# Mutating a minibinder against an SMI1/KNR4 family protein

The target is an SMI1/KNR4 family protein from Bacteroidota.

Target sequence: MQALLTDELNQYSTNTVMQLAEDKSSLIWHFRIRNLIAPNSTVFPDLLSFPPVIISFIQKLDSYINLNDNWDSYGAVAPSVISIRNARRFLINNANVSLPYYFISPGVNGEVMIELSKGRKAAEIYFNSDKSTELLLFENNNCLLESNLKDSIKELIKFFND

Starting binder: GITLKLLLRAADKLWARASLAAVEGEQIPEETLEEYLRQVAEYRSIAETQFPEYRGEEMYKSLMKSLDAAEDRTRKNLAEVRA

Co-folded model of the target and the binder:
């Protein structure tokens, strides 16, 4: 039991994450993403069958591993591996839900931000370096909700599909 | 109801957006950069008129740092586009 769990945890090693980022189109990359999200599943999602915007965002996100501290020349902190991994997991886990993805960006304090926009509705999702997540919902530029993503994921989906 | 935390998030977003284009090898249109400067000025005005009692607080100081970074980066981007 312990040896099996240790092997799964080794798939999260820094070297494994760097290898996946460098080999974005390989079948090994798809397999390792599957094991990060749903270990022991017999279903392997084909990343190339995802909506183009999800593929594009994952490609940008993986490139953020190459950013160093001071990447902006004003003291911005490098995006953390934890923030990158959690944002990638969100994109993959929700690839089959129609969400109006608009922008993805590193933040300035080690987080990653995903922005959603549809008409008068917008959302911002923050994946912080301390593993916390934050969700902001806006309508007509007024903040309607400030919550963590875990408690409000269903509300996010409903918000854009109403 | 904007809060100081939401204002800081908006300023940090401007800072990141202005800086990311150079990293990705993209050029932000002049019209968009002018809008960034207008938003920086608006956010400074909100901070100074609605939150003056927080001027000594760490979050307020972080906000001003973020607005300074966003403004400086945006003005440099504008100079490059106009050259």
């Amino acid at each position: 039991m312990q040896a099996l769990l240790t092997d799964e945890l080794n798939q999260y090693s820094t070297n494994t994450v760097m290898q996946l980022a460098e080999d974005k189109s390989s079948l090994i990359w798809h397999f390792r993403i599957r094991n990060l999200i749903a270990p022991n599943s017999t279903v392997f999602p084909d990343l190339l069958s995802f909506p183009p915007v999800i593929i594009s965002f994952i490609q940008k996100l993986d490139s953020y591993i190459n950013l160093n501290d001071n990447w902006d020349s004003y003291g911005a902190v490098a995006p953390s591996v934890i923030s990158i991994r959690n944002a990638r997991r969100f994109l993959i886990n929700n690839a089959n839900v129609s969400l109006p993805y608009y922008f993805i960006s590193p933040g300035v304090n080690g987080e990653v931000m995903i922005e959603l926009s549809k008409g008068r509705k917008a959302a911002e999702i923050y994946f912080n370096s301390d593993k916390s997540t934050e969700l902001l919902l806006f309508e007509n530029n007024n903040c309607l909700l400030e919550s963590n993503l875990k408690d409000s994921i269903k509300e996010l989906i409903k918000f854009f599909n109403d | 109801g904007i809060t100081l935390k939401l204002l800081l998030r908006a300023a940090d977003k401007l800072w990141a957006r202005a800086s990311l284009a150079a990293v990705e090898g993209e050029q932000i249109p002049e019209e968009t950069l002018e809008e960034y400067l207008r938003q920086v000025a608006e956010y400074r005005s909100i901070a100074e008129t609605q939150f003056p009692e927080y001027r000594g607080e760490e979050m307020y100081k972080s906000l001003m740092k973020s607005l300074d970074a966003a403004e400086d980066r945006t003005r440099k981007n504008l100079a490059e586009v106009r050259a």

All structures and binding effects here are computational predictions, with no experimental measurements behind them.

## Design 1: A16Y/A69M

With A16Y/A69M in the starting binder, our initial baseline, predicted affinity falls sharply. Binder A16, on helix 1, only grazes target W71, S105, P106 and V108, while A69, on helix 3, rests against target Y74. The mutant cannot be placed reliably on the target, so there are no new contacts to inspect. The larger side chains may not fit, but either could be responsible.

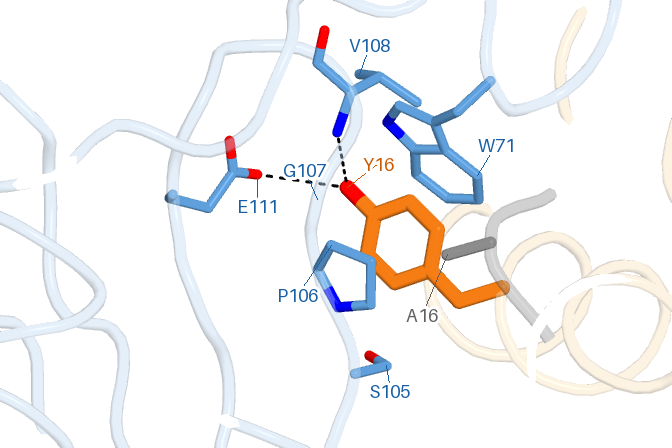
A16Y near target W71, S105, P106 and V108, with the old side chain in gray, the new one in orange and target residues in blue. These views use one predicted model apiece and draw its polar contacts as dashes; the text counts only contacts that most of the models share.

## Design 2: W15F

In terms of predicted binding, W15F is a big step backward from the baseline. The helix 1 tryptophan hydrogen-bonds to target D72 and lies against that residue, Y74, A76 and V108. Phenylalanine keeps the packing with target D72 and Y74 but loses the rest. It is smaller and has no side-chain NH to donate, which probably explains the drop.

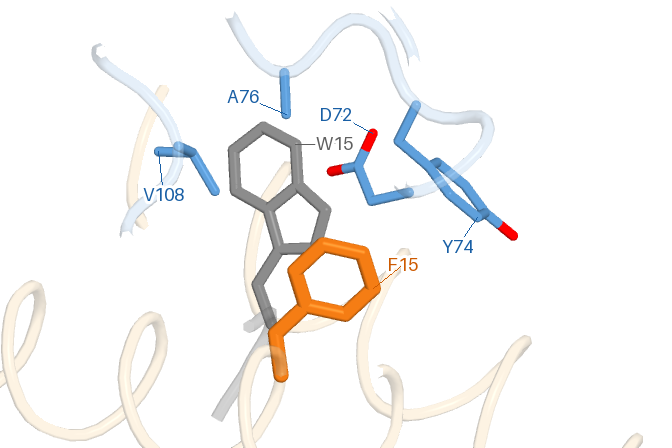
W15F with target D72, Y74, A76 and V108.

## Design 3: R17E

When R17E is introduced into the baseline, modelled binding weakens. Binder R17, on helix 1, leans on target F103 and forms a salt bridge with target E115. Glutamate still touches the ring, but puts a negative charge beside E115, likely turning attraction into repulsion. Binder K13 also loses its salt bridge to target E124.

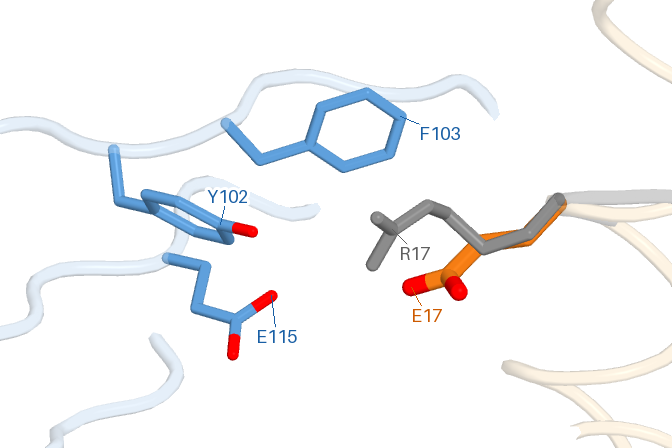
R17E with target Y102, F103 and E115.

## Design 4: D12N

Between the baseline and the D12N variant, the better predicted binder is the variant. The helix 1 aspartate sits against target V108, whereas asparagine hardly reaches it. Other contacts reshuffle, with binder L6 moving from target L136 to F138, and don't clearly explain the gain. Removing a negative charge may help next to a hydrophobic valine on a generally acidic surface. D12N becomes the baseline.

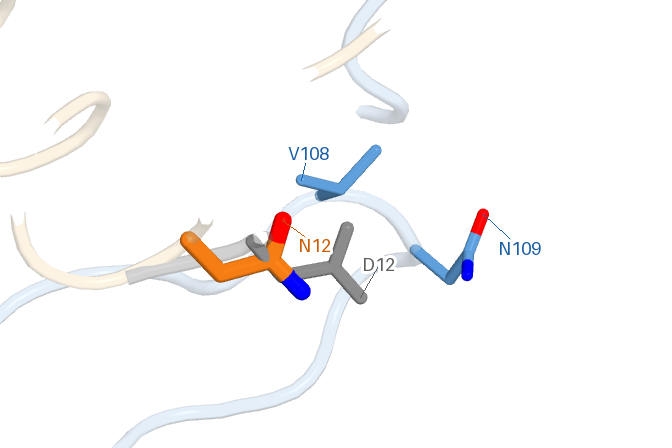
D12N with target V108 and N109.

## Design 5: S19A/R73A

S19A/R73A lowers the binder's predicted affinity. On helix 1, alanine keeps the contact that S19 makes with target W71 and adds one with target D72. On helix 3, R73 has a backbone hydrogen bond with target Y74, while alanine only brushes that residue. The lost bond is a plausible cause, though the mutations aren't tested separately.

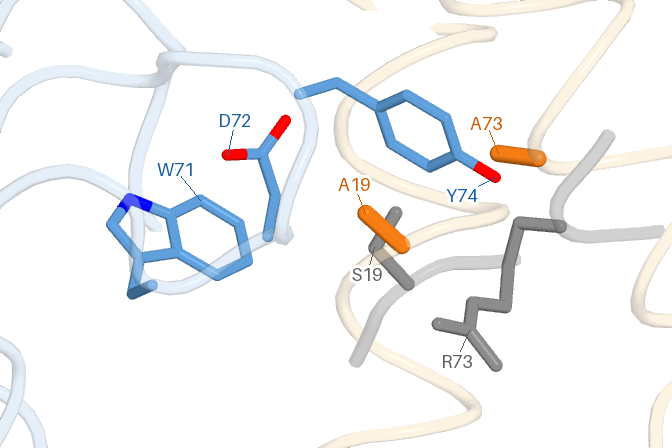
S19A/R73A with target W71, D72 and Y74.

## Design 6: R17F

For computed binding, R17F is a major setback relative to the baseline. Phenylalanine keeps the contact with target F103 but cannot pair with target E115, and binder L20 loses its own contact with F103. Both replacements at 17 give up the positive charge, suggesting that it matters. That alone doesn't explain why phenylalanine fares so badly.

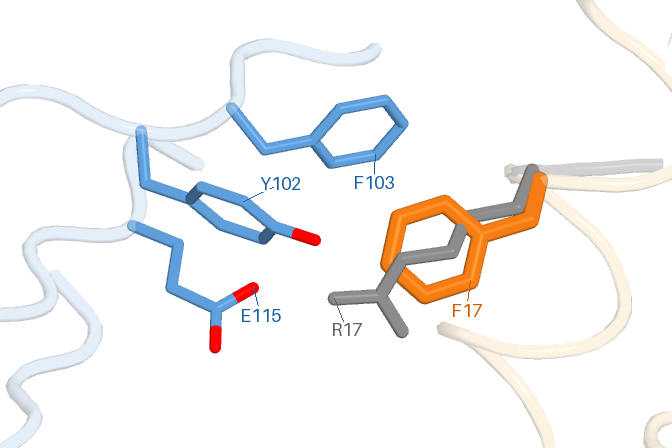
R17F with target Y102, F103 and E115.

## Design 7: L20K

Putting L20K into the baseline greatly weakens predicted binding. Binder L20, on helix 1, nestles among target W71, F103, S105 and P106. Lysine retains only F103 and brings its positive charge close to target K60. It probably pays both for poorer filling of a largely hydrophobic patch and for repulsion.

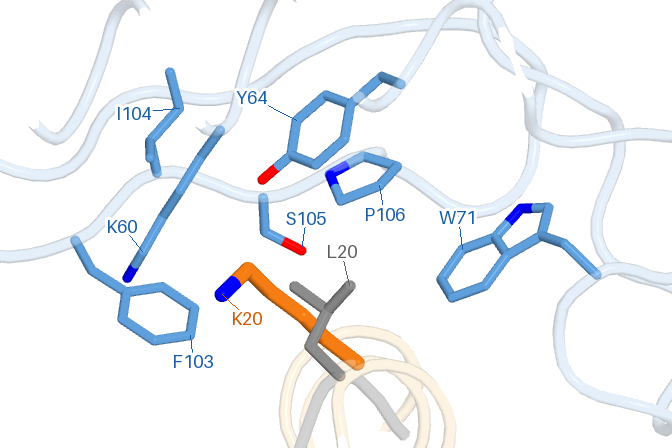
L20K with target K60, W71, F103, S105 and P106.

## Design 8: R9Y/E24D

Of the baseline and the R9Y/E24D variant, the baseline is expected to bind better. Both positions are on helix 1. Binder R9 lies against target Y126 and L136 and forms a salt bridge with E134. Tyrosine keeps Y126 but offers E134 a neutral hydrogen bond instead. Binder E24 pairs with target K60, which the shorter aspartate scarcely reaches. The binder also shifts on the target, so the loss can't be pinned on either mutation.

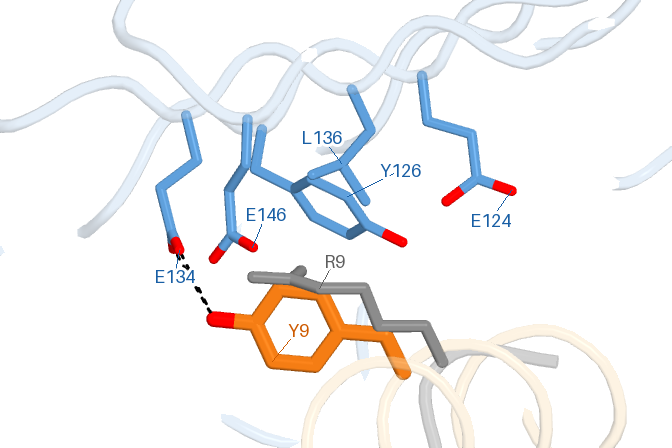
R9Y with target Y126, E134, L136 and E146.

## Design 9: L20F/R73L

With L20F/R73L, modelled affinity drops steeply. Phenylalanine at 20 touches target F103 and S105 but loses W71 and P106, just as lysine does, hinting that leucine's shape matters as well as its hydrophobicity. Leucine at 73 rests on target Y74 without the backbone hydrogen bond seen with arginine. Either change could account for the result.

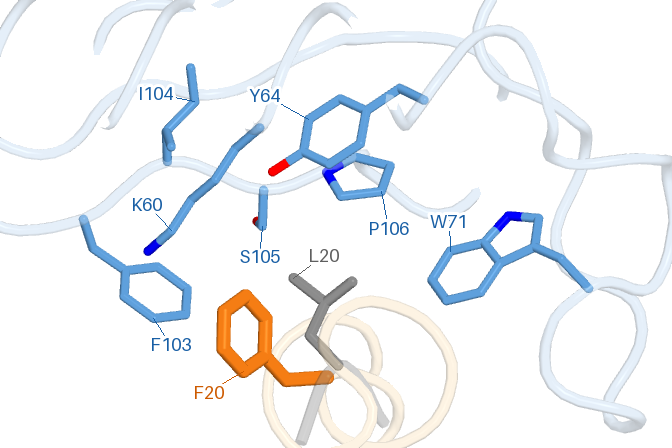
L20F with target W71, F103, S105 and P106.

## Design 10: K65W/R73L

As far as predicted binding goes, K65W/R73L is a long way behind the baseline. Position 65, on helix 3, only skims target Y74 as either lysine or tryptophan. L73 again trades the hydrogen bond with Y74 for packing, and farther away binder K5 loses its salt bridge to target E134. Every design replacing R73 has lost ground, which casts suspicion on that change, although each carries a second mutation.

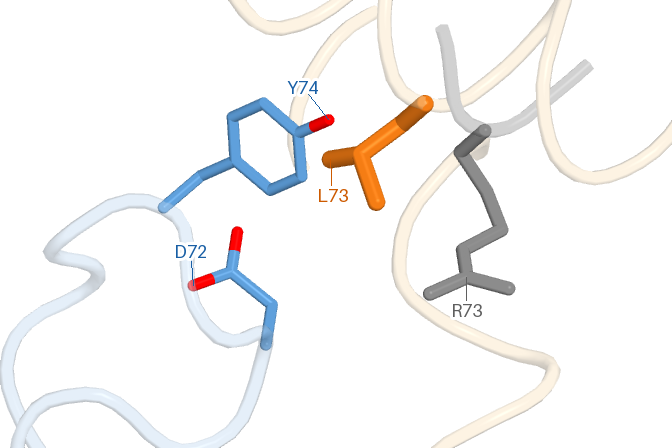
R73L with target D72 and Y74.

## Design 11: L6I/N12D

Adding L6I/N12D to the baseline weakens computed binding. Near the start of helix 1, isoleucine contacts target C143 where leucine contacts F138. The restored aspartate at 12 sits against target V108, close to the like charge of target E111. This fits the earlier benefit of neutralizing position 12, though L6I may contribute too.

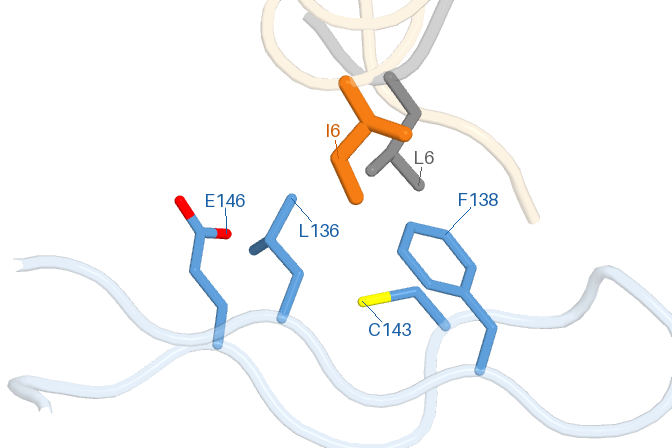
L6I with target L136, F138 and C143.

## Design 12: E24T

Between the baseline and the E24T variant, the predictions favor the baseline. Glutamate reaches target K60 for both packing and a salt bridge, whereas the short, neutral threonine has no lasting contact with the target. Binder L20 also slips off target F103. A long acidic side chain seems to suit this end of the helix.

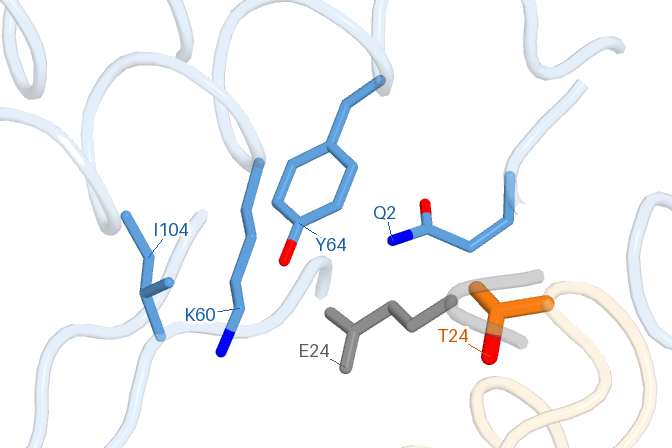
E24T with target K60, Y64 and I104.

## Design 13: A69T

A69T leaves predicted affinity about where it was. Threonine rests on target Y74 as alanine does, so a slightly larger group apparently fits. Binder K65 gains a hydrogen bond to the backbone of target Y74, while the salt bridge between binder E24 and target K60 disappears. The mutation is not kept.

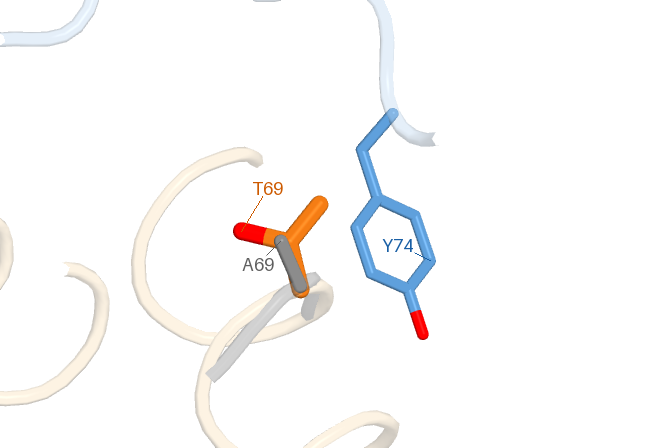
A69T with target Y74.

## Design 14: L6F/E24R

In terms of modelled binding, L6F/E24R is a large step down from the baseline. Phenylalanine at 6 keeps leucine's contact with target F138. Arginine at 24 hydrogen-bonds to target Y64 and still touches K60, but now confronts that lysine with a like charge. Repulsion is the likelier explanation, given the other results at 24, but L6F can't be excluded.

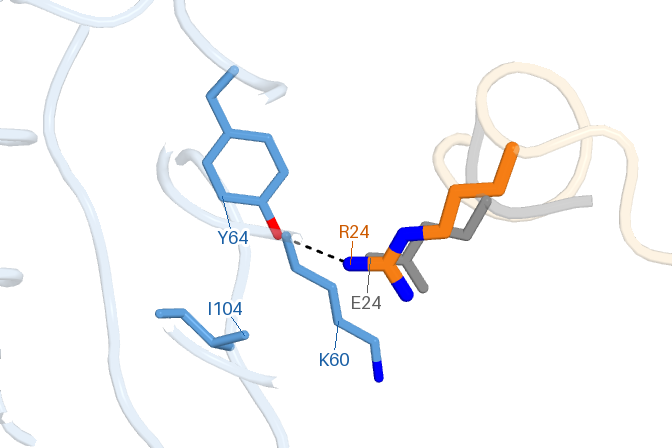
E24R with target K60, Y64 and I104.

## Design 15: R9Q/A16Q

When R9Q/A16Q goes into the baseline, predicted binding is much weaker. Glutamine at 9 stays against target Y126 but, like tyrosine, reduces the E134 salt bridge to a hydrogen bond. Glutamine at 16 presses on target G107, where alanine only grazes the nearby residues. Lost charge and crowding are both plausible, and this design can't separate them.

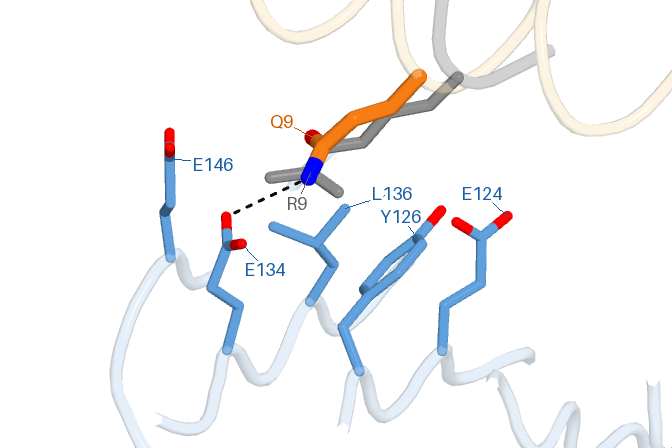
R9Q with target Y126, E134, L136 and E146.

## Design 16: D72W

Comparing the baseline with the D72W variant, neither is clearly the better predicted binder. The binder's D72, on helix 3, touches and hydrogen-bonds to target Y74. Tryptophan gives up that bond and spreads over target S73 and Y74, perhaps an even trade. Binder E24 again loses its salt bridge with target K60 at no net cost, so that pairing may not be essential. The baseline stays.

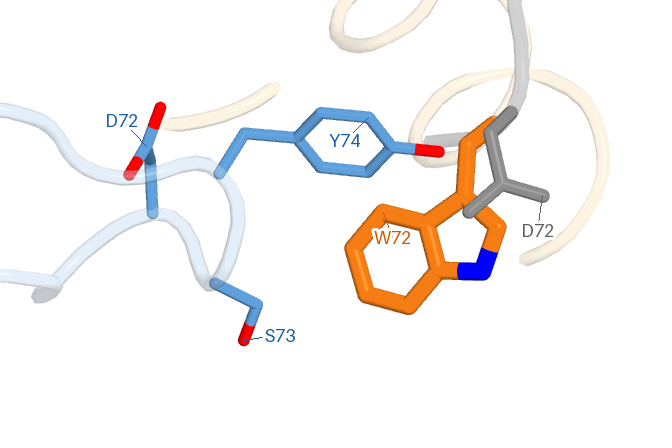
Binder D72W with target D72, S73 and Y74.

## Design 17: W15R/A22V

With W15R/A22V, the binder's predicted affinity rises. Arginine at 15 gives up tryptophan's packing on target W71, A76 and G107 but keeps V108. It replaces the hydrogen bond to target D72 with a salt bridge and adds a hydrogen bond to the backbone of target Y74. Together with W15F, this suggests that reach and hydrogen-bond donation matter more here than an aromatic ring. Position 22, also on helix 1, makes no persistent target contact as alanine or valine. W15R is thus the likelier contributor, though it isn't tested alone. Both mutations are kept.

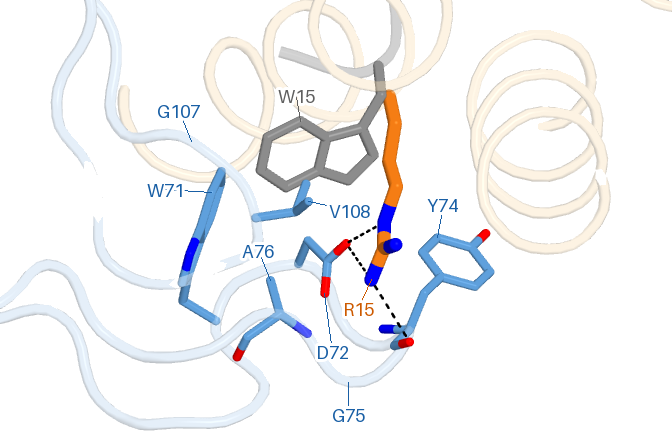
W15R with target D72, Y74, A76 and V108.

## The best design and what the target wants

The best design is D12N/W15R/A22V. It is predicted to bind far better than the starting binder, with a confidently modelled interface.

Final sequence: GITLKLLLRAANKLRARASLAVVEGEQIPEETLEEYLRQVAEYRSIAETQFPEYRGEEMYKSLMKSLDAAEDRTRKNLAEVRA

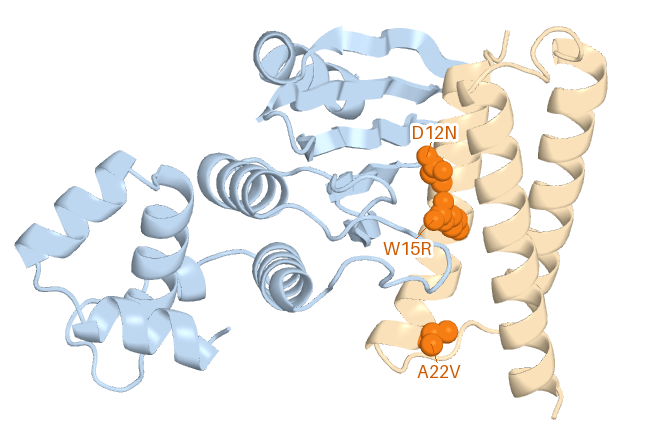
The final complex, with the target in pale blue, the binder in pale orange and the side chains that differ from the start as orange spheres.

Helix 1 carries most of the interface. The predictions favor positive charges at binder 5, 9 and 13, facing target E134, E146, E115 and E124, although K5 and K13 are never mutated. They also favor arginine at 17, even though the final model shows only its contact with target F103. Binder 12 does better as a neutral amide than as an acid, and 15 suits a long hydrogen-bond donor that reaches target D72 and V108.

Hydrophobic contact comes from binder L20 among target W71, F103, S105 and P106, supported by V23 on target W71 and L6 on target C143. Glutamate is the preferred residue tried at binder 24, opposite target K60. Helix 3 gathers around target Y74, where binder 69 tolerates threonine, 72 tolerates tryptophan, and R73 appears worth keeping.

The predictions argue against acids at binder 12 or 17, phenylalanine at 15 or 17, lysine at 20 and threonine at 24. Enlarging A16, neutralizing R9 and putting a positive charge at 24 also look unfavorable, though that evidence comes only from double mutants.